Biochemist: The target is bacterial morphinone reductase: MPQLLEPCSLKHLRLRNRAVVAPMTRVSAEPEGAANELMRDYYASFAKGGFGMIVSEGVYTDTAYSQGYFNQPGLATDAHRDSWKPIVQAVHEAGAAFIAQLMHGGAQTQGNIHHARHVAPSAVQPSGSQLKFYGGEGPYATPAEMSEEDIQEAIAGFALAARHAREAGFDGVELHGANGYLLHEFMSAEFNQRSDQWGGTFLERLRMPLAVIAAVRAAVGEEFVVGMRLSQSMVCDGRLKWEGGEEQARQRFRILADAGLDYLHITEPDARAPAFGEGPSLAAIARGSVAIPVIGNGAIVTGEQAEALLGRGEMDLVAVGKAALANNDWPQRIQQGIELSDFDGSMFVPMATITNELAWRNANDRPALRSS

The starting minibinder is: SDFREFFREFLKDLNLAFDKFDDKDDDFDDDDLEEFIEFFRKVRKDFRKKYSEAFDDDDFDFDLFDG

This is the structural model for those sequences.
Amino acid sequence: MPQLLEPCSLKHLRLRNRAVVAPMTRVSAEPEGAANELMRDYYASFAKGGFGMIVSEGVYTDTAYSQGYFNQPGLATDAHRDSWKPIVQAVHEAGAAFIAQLMHGGAQTQGNIHHARHVAPSAVQPSGSQLKFYGGEGPYATPAEMSEEDIQEAIAGFALAARHAREAGFDGVELHGANGYLLHEFMSAEFNQRSDQWGGTFLERLRMPLAVIAAVRAAVGEEFVVGMRLSQSMVCDGRLKWEGGEEQARQRFRILADAGLDYLHITEPDARAPAFGEGPSLAAIARGSVAIPVIGNGAIVTGEQAEALLGRGEMDLVAVGKAALANNDWPQRIQQGIELSDFDGSMFVPMATITNELAWRNANDRPALRSS
Amino acid sequence: SDFREFFREFLKDLNLAFDKFDDKDDDFDDDDLEEFIEFFRKVRKDFRKKYSEAFDDDDFDFDLFDG
């Protein structure tokens, strides 16, 4: 049996295999952030397809500045929390663990129904253009620099959203420290140019994410799963690399993990590529630095690619995004030797909604599951 | 007590942890890393203990952040 398909543990969670659905924004929630029946069927499809664990799309954490995209789901309110309960139930009934990814959009915010202005560690305009398939148009706006009060409210928002995730029945939360969103921005020398205690040196830039980890852990207790996703690249700039090379990456992983995390989720454009031009991948550096499980993600498509990464000890679990969208039963196909379908990005045209995906599947006679 | 009051106390203690390493940016080595990790671990454990003593996990009320 492939190592990918062997049962494993993530803290107290007993996963039926090491296959993980990566978080993918689908901009399909109600305008006010409530999850819905369409989303329930979408997430349940991966669980029915045999994945061991599913990480939700990023959910926003407060009704202030955290929402990054119109129709992004939230976990900021009691109503948001309650709307997720049927989805969690459906995922659990189909045998998968379910993790809520908590996200604050930061400088890369494209849409927020709660406030017109958006905030970031510093007033630094992201490069490039907003994501059209999430409803954006044109360049990113320049965010406002967060006040001390804005920072404290953002931290409290993560803690509240984590509590809501626990109450909704999620098995854990994943803090979104990747892809250029708020927590990643605080750690970045480019996007965090603050002159107060929330900026400065490499260690001082970790102050905000460390405060979030501690607040979330306090709010949900010691047994609830708390992970964190990390990346070098950002949505706005896919070529960014961390300063300080492999040594500082190792320090980053150790500091963050020991702050109260149960797993790290490492995402790169290509999970197999050297992190810093030569030497080990970023996931391999993480796994060599910490004792907690490492999930790796980035351009992993086939069972053979996943097996090679697991077999070399570069990661403990494998997360797939596009491959999972193309094959909601990805783990079952690998187990049965069935040919995988290629991802077709036209399902995201004109937007990456679940509705557009379903229309694409109907027009192409490609149902999400082979025998659904 | 109010969660906001406990959280402000946590941030104060966190800042003290960072102050111990304020001068070490260019010379931060593995011994400094281990010392920071141990100090932060204490800060986090103290905060969780104070939180647990002040609030029941089932009675936590985040509505005070919106008031």

Where do they meet?

Structural biologist: The binder's two helices lie across a mostly helical target surface, with nonpolar L203, L210, I255 and several alanines bordered by charged residues such as R163, E222, R254 and D258. All structures and binding effects here are computed rather than measured, and may be mistaken.

Biochemist: How would you class the binder mutant F18W with L33N: stronger, weaker or unchanged?

Structural biologist: Predicted weaker. In the starting design, F18 on helix 1 lies against target L203, E204, R207 and L210, while L33 on helix 2 meets Q251 and I255. The mutant cannot be placed reliably. Tryptophan may crowd its site, or asparagine may remove useful nonpolar surface.

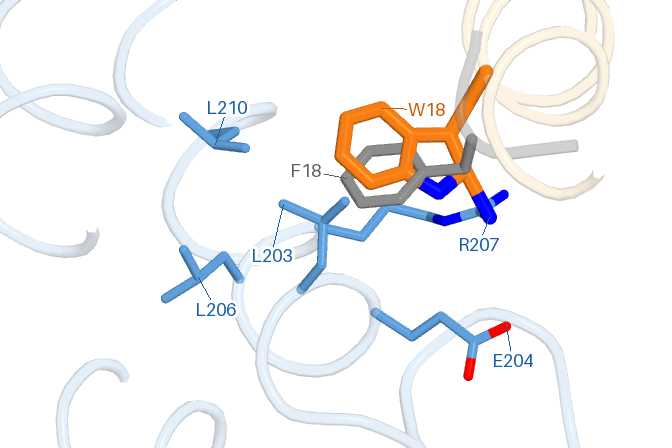
F18W near target L203, E204, R207 and L210, with the old side chain gray, the new one orange and target residues blue. Each close-up shows one of several predicted models, with close polar atoms joined by dashes; the text follows the consensus of the predictions, so the two can differ.

Biochemist: Might F36M with F62L bind more poorly?

Structural biologist: Yes, poorer binding is expected. F36 on helix 2 covers target L203, L210 and I255, and F62 in the binder's tail touches A159, L160, R163 and A219. The new arrangement is uncertain, but losing either broad ring could loosen the fit.

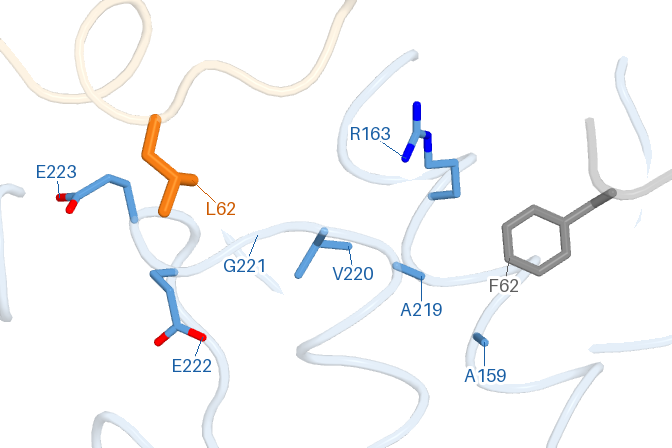
F62L laid onto the earlier pose, near target A159, R163 and A219.

Biochemist: Does R48S with F55V strengthen binding?

Structural biologist: Yes, much stronger binding is predicted, and this becomes the baseline. R48 on helix 2 hydrogen-bonds to the backbone of target A218, whereas serine only grazes R217, A218 and E222. Tail position 55 makes no lasting contact either way. Elsewhere, binder F21 gains contact with target L203 and binder R44 with A214, though other contacts go. Removing a positive charge near R217 might help, but the contacts don't clearly explain so large a gain.

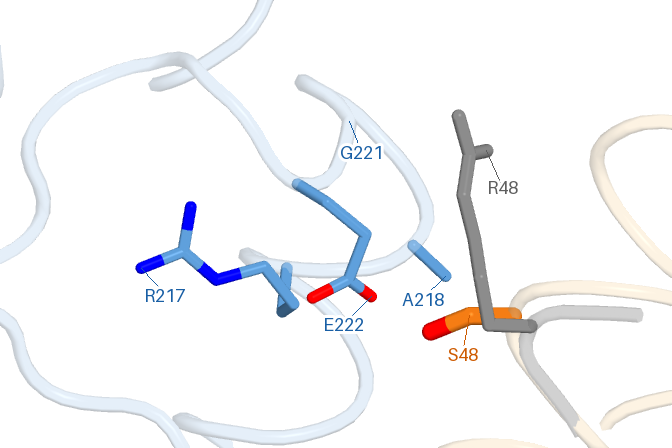
R48S beside target R217, A218 and E222.

Biochemist: Where does R44H with S48N fall?

Structural biologist: Far weaker, by prediction, with no dependable placement. R44 on helix 2 forms a salt bridge with target E222 and a hydrogen bond to the A259 backbone. Histidine, shorter and mostly neutral, probably cannot do both, though asparagine at lightly engaged position 48 may also cost something.

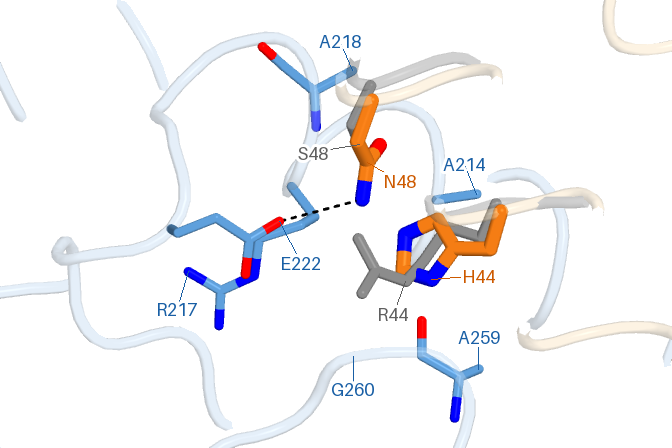
R44H and S48N near target R217, A218, E222 and A259.

Biochemist: Would you expect F18R with Y51V to bind less well?

Structural biologist: Yes, much less well in the model. R18 forms a salt bridge with target E204, but abandons L203 and L210 and sits near the like charge of R207. On helix 2, Y51 hydrogen-bonds to target R163 and touches A218 and A219, while valine just brushes A218. The new salt bridge apparently cannot offset these losses.

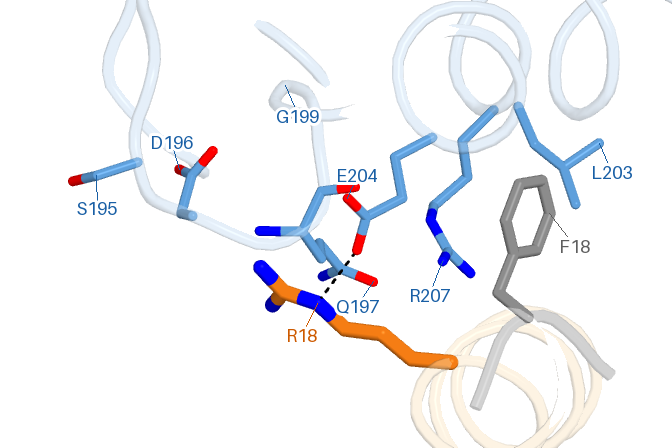
F18R near target L203, E204 and R207.

Biochemist: Does F18L with S48N improve on the baseline?

Structural biologist: No, predicted binding weakens sharply, and the geometry is unresolved. Leucine stays hydrophobic but may not span target L203, E204, R207 and L210 as the ring does. S48N also features in another much weaker mutant, so I cannot blame leucine alone.

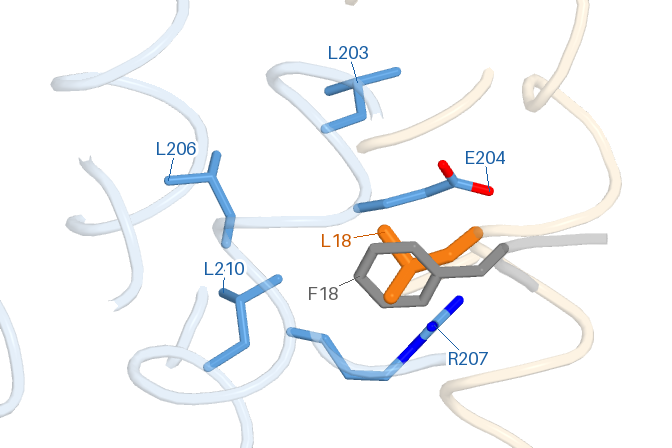
F18L near target L203, E204, R207 and L210.

Biochemist: Which bin takes E34D with F36Q?

Structural biologist: Predicted weaker, by a wide margin. E34 on helix 2 pairs with target R254, and aspartate may fall short. Glutamine would put a polar amide where F36 covers target L203, L210 and I255. Both explanations are tentative, since the mutant has no trustworthy pose.

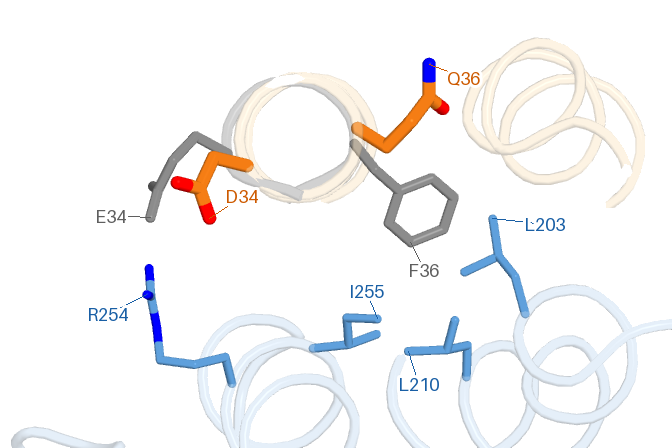
F36Q and E34D laid onto the earlier pose, near target L203, L210, R254 and I255.

Biochemist: Might D25G with F28L lose affinity?

Structural biologist: No, it should bind better, and it is the new baseline. Both lie in the loop between the binder's helices. D25 rests against target T201, whereas G25 makes a backbone-to-backbone hydrogen bond with L203. L28 keeps the phenylalanine's contact with L203, and its backbone now hydrogen-bonds to Q251. Binder D26 takes over T201 and bonds to the F202 backbone. Glycine's flexibility and leucine's smaller size may together let the loop settle closer.

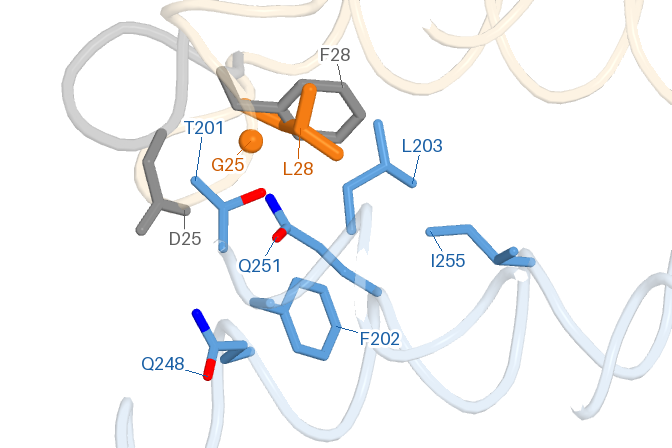
F28L and D25G near target T201, F202, L203 and Q251.

Biochemist: Is binding tighter with F7E and L14E?

Structural biologist: No, it is expected to weaken. On helix 1, F7 touches target I155 and A215; glutamate keeps I155 but trades A215 for Q152. Position 14 exchanges its contact with target R207 for a hydrogen bond to the A211 backbone. Partly burying charges on this nonpolar face probably costs more than it returns.

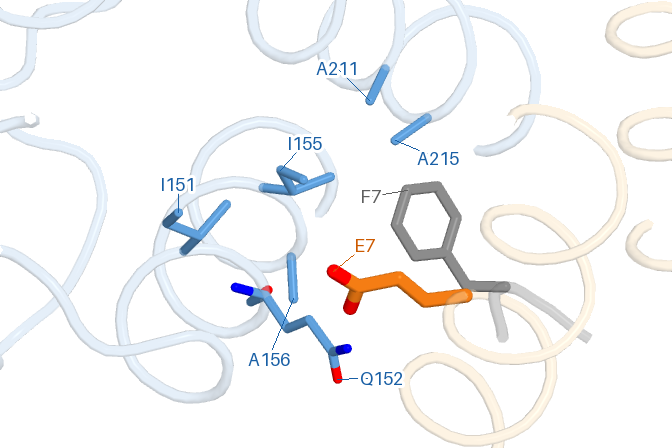
F7E near target Q152, I155 and A215.

Biochemist: Stronger, weaker or unchanged for F21N with F62M?

Structural biologist: Much weaker, the prediction says. N21, at the end of helix 1, still touches target L203, but with a polar group. M62 leaves target A159 and L160 and only skims R163. Binder F18 also loses L210, and G25 loses its bond to L203, suggesting a disturbance around that target leucine.

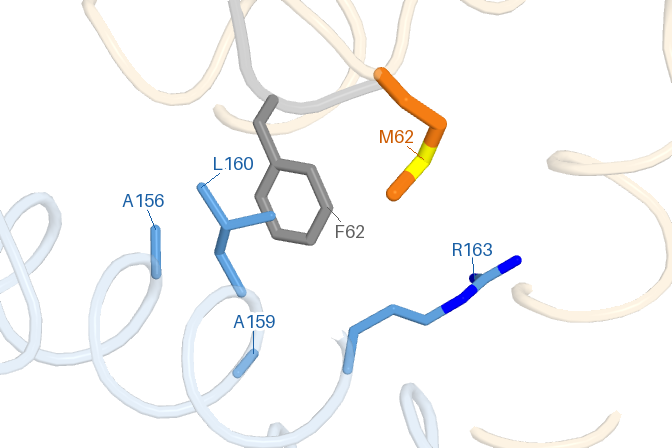
F62M near target A159, L160 and R163.

Biochemist: Could R4K with L11Y bind more poorly?

Structural biologist: No, binding should be similar, so the baseline stays. On helix 1, R4 has no steady partner and lysine scarcely reaches target E153. Y11 keeps the leucine's contact with target Q152, adds a hydrogen bond to its backbone and touches I155. Binder F7 loses I155, however, so contacts may simply be redistributed.

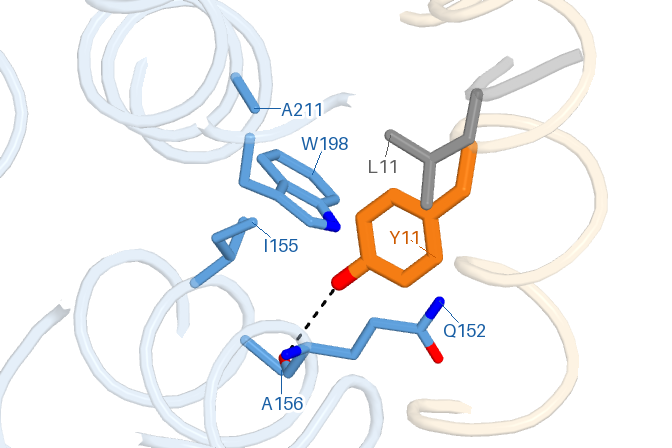
L11Y near target Q152 and I155.

Biochemist: Do F62K and F65L bring stronger binding?

Structural biologist: No, predicted binding about matches the baseline. K62 lets go of target A159 and L160. F65 spreads over E153, A156, G157 and L160, while leucine retains only L160. These tail rings seem dispensable, which points suspicion toward F36M and F21N in the earlier pairs that changed F62.

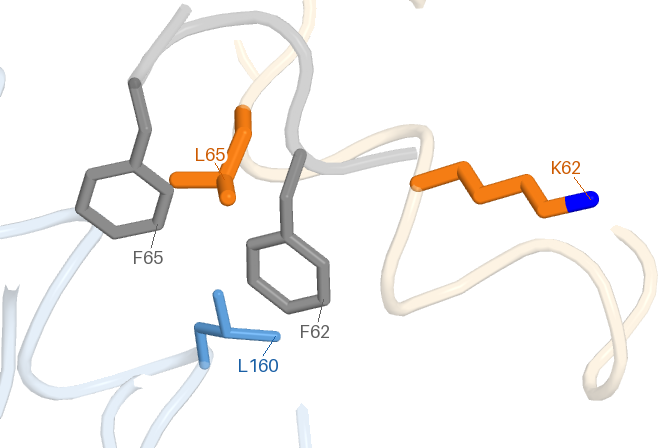
F65L and F62K near target L160, with the old binder laid onto the new pose.

Biochemist: How do you sort F21V with L28M?

Structural biologist: As a weaker predicted binder. Both new side chains still touch target L203, but the backbone bond from position 28 to Q251 disappears, as do the contacts of binder G25 with L203, D26 with T201 and F18 with L210. Being hydrophobic is apparently not enough here; shape seems to matter too.

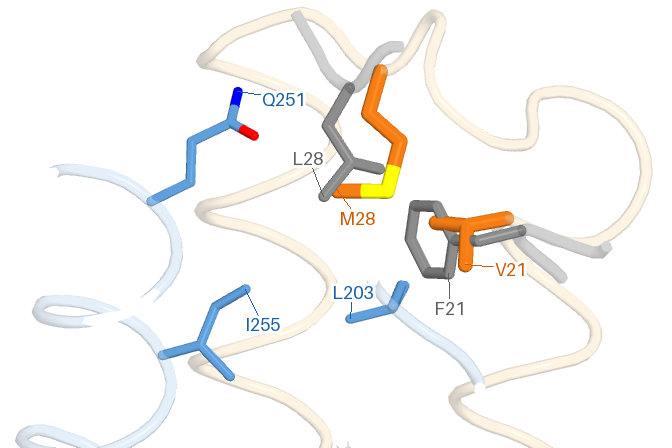
L28M and F21V near target L203 and Q251.

Biochemist: Might F18L with D57T weaken binding?

Structural biologist: Yes, a large drop is expected. L18 keeps target L203 and R207 but misses E204 and L210, and the G25 backbone bond goes. In the tail, D57 forms salt bridges with target R163 and R166, which threonine loses. Either loss could contribute.

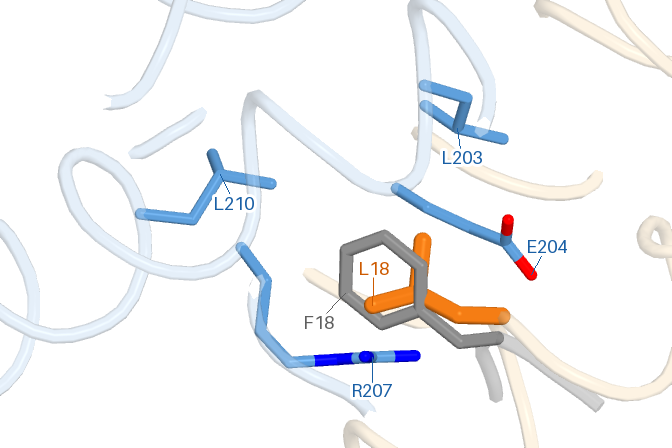
F18L beside target L203, E204, R207 and L210.

Biochemist: Does D57N with F60N beat the baseline?

Structural biologist: No, computed binding is about the same. N57 gives up the salt bridges to target R163 and R166, and N60 loses the ring's contact with R163 and A219. These tail contacts seem to add little, making F18L the likelier cause of the drop seen with D57T.

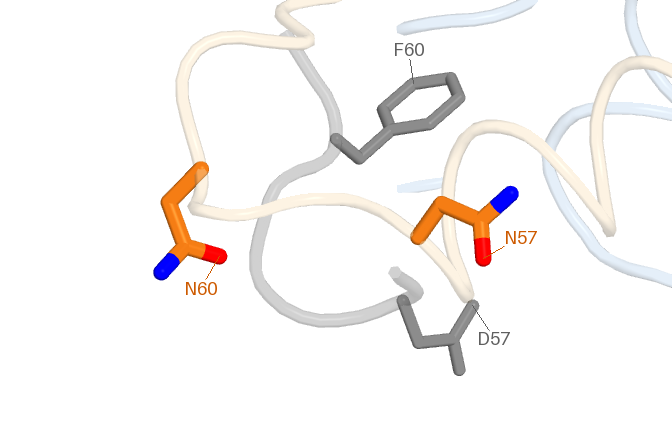
D57N and F60N, with the old binder laid onto the new pose and no target residue close enough to draw.

Biochemist: Which category fits F18L with G25K?

Structural biologist: Far weaker, as modelled. L18 again misses target E204 and L210. K25 loses glycine's backbone bond to L203, and binder D26 releases T201 and F202. Lysine may disfavor the loop's shape, but every mutant containing F18L fares much worse, which implicates the missing ring without isolating it.

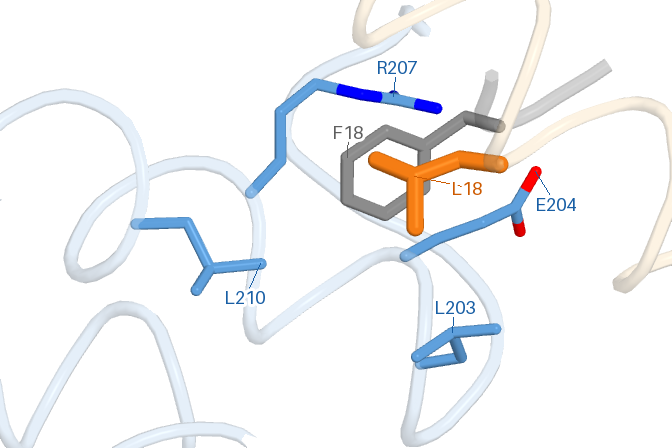
F18L alongside target L203, E204, R207 and L210.

Biochemist: Would R8Q with L33F bind more poorly?

Structural biologist: Yes, that is the prediction. On helix 1, R8 has no stable contact, while glutamine hydrogen-bonds to target Q152. F33 keeps the leucine's contacts with target Q251 and I255 but swaps R254 for F202. Binder F21 and G25 lose L203, and F18 loses L210, so the larger ring may push its neighbors out of place.

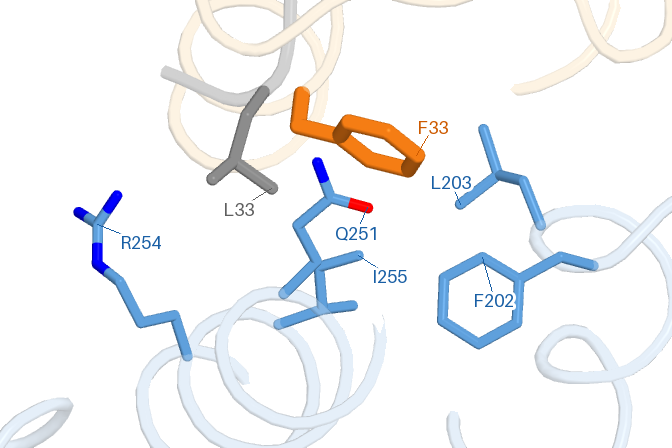
L33F near target F202, L203, Q251, R254 and I255.

Biochemist: Which design comes out best overall?

Structural biologist: The one carrying D25G, F28L, R48S and F55V. It has a confidently modelled interface and is predicted to bind far better than the start.

Its sequence is: SDFREFFREFLKDLNLAFDKFDDKGDDLDDDDLEEFIEFFRKVRKDFSKKYSEAVDDDDFDFDLFDG

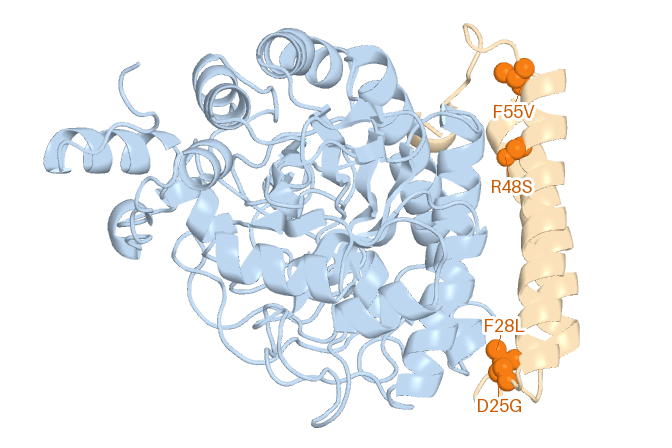
The final complex, with the target pale blue, the binder pale orange and side chains that differ from the start as orange spheres.

Biochemist: So what does this target want from a binder?

Structural biologist: The predictions favor a closely fitted hydrophobic core over target L203, L210 and I255, with phenylalanine at binder positions 18, 21 and 36 and leucine at 28 and 33. They favor glycine at 25, where the loop's backbone bonds to the target, and nonpolar side chains at 7 and 14. At the rim, they support keeping R44 opposite target E222 and E34 opposite R254, with small serine at 48. Positions 4 and 11 and tail positions 57, 60, 62 and 65 look more forgiving. Because the substitutions come in pairs, these individual preferences are inferences. The predictions argue against putting polar or charged groups in the core, shrinking its rings, or adding bulk at 18 or 33.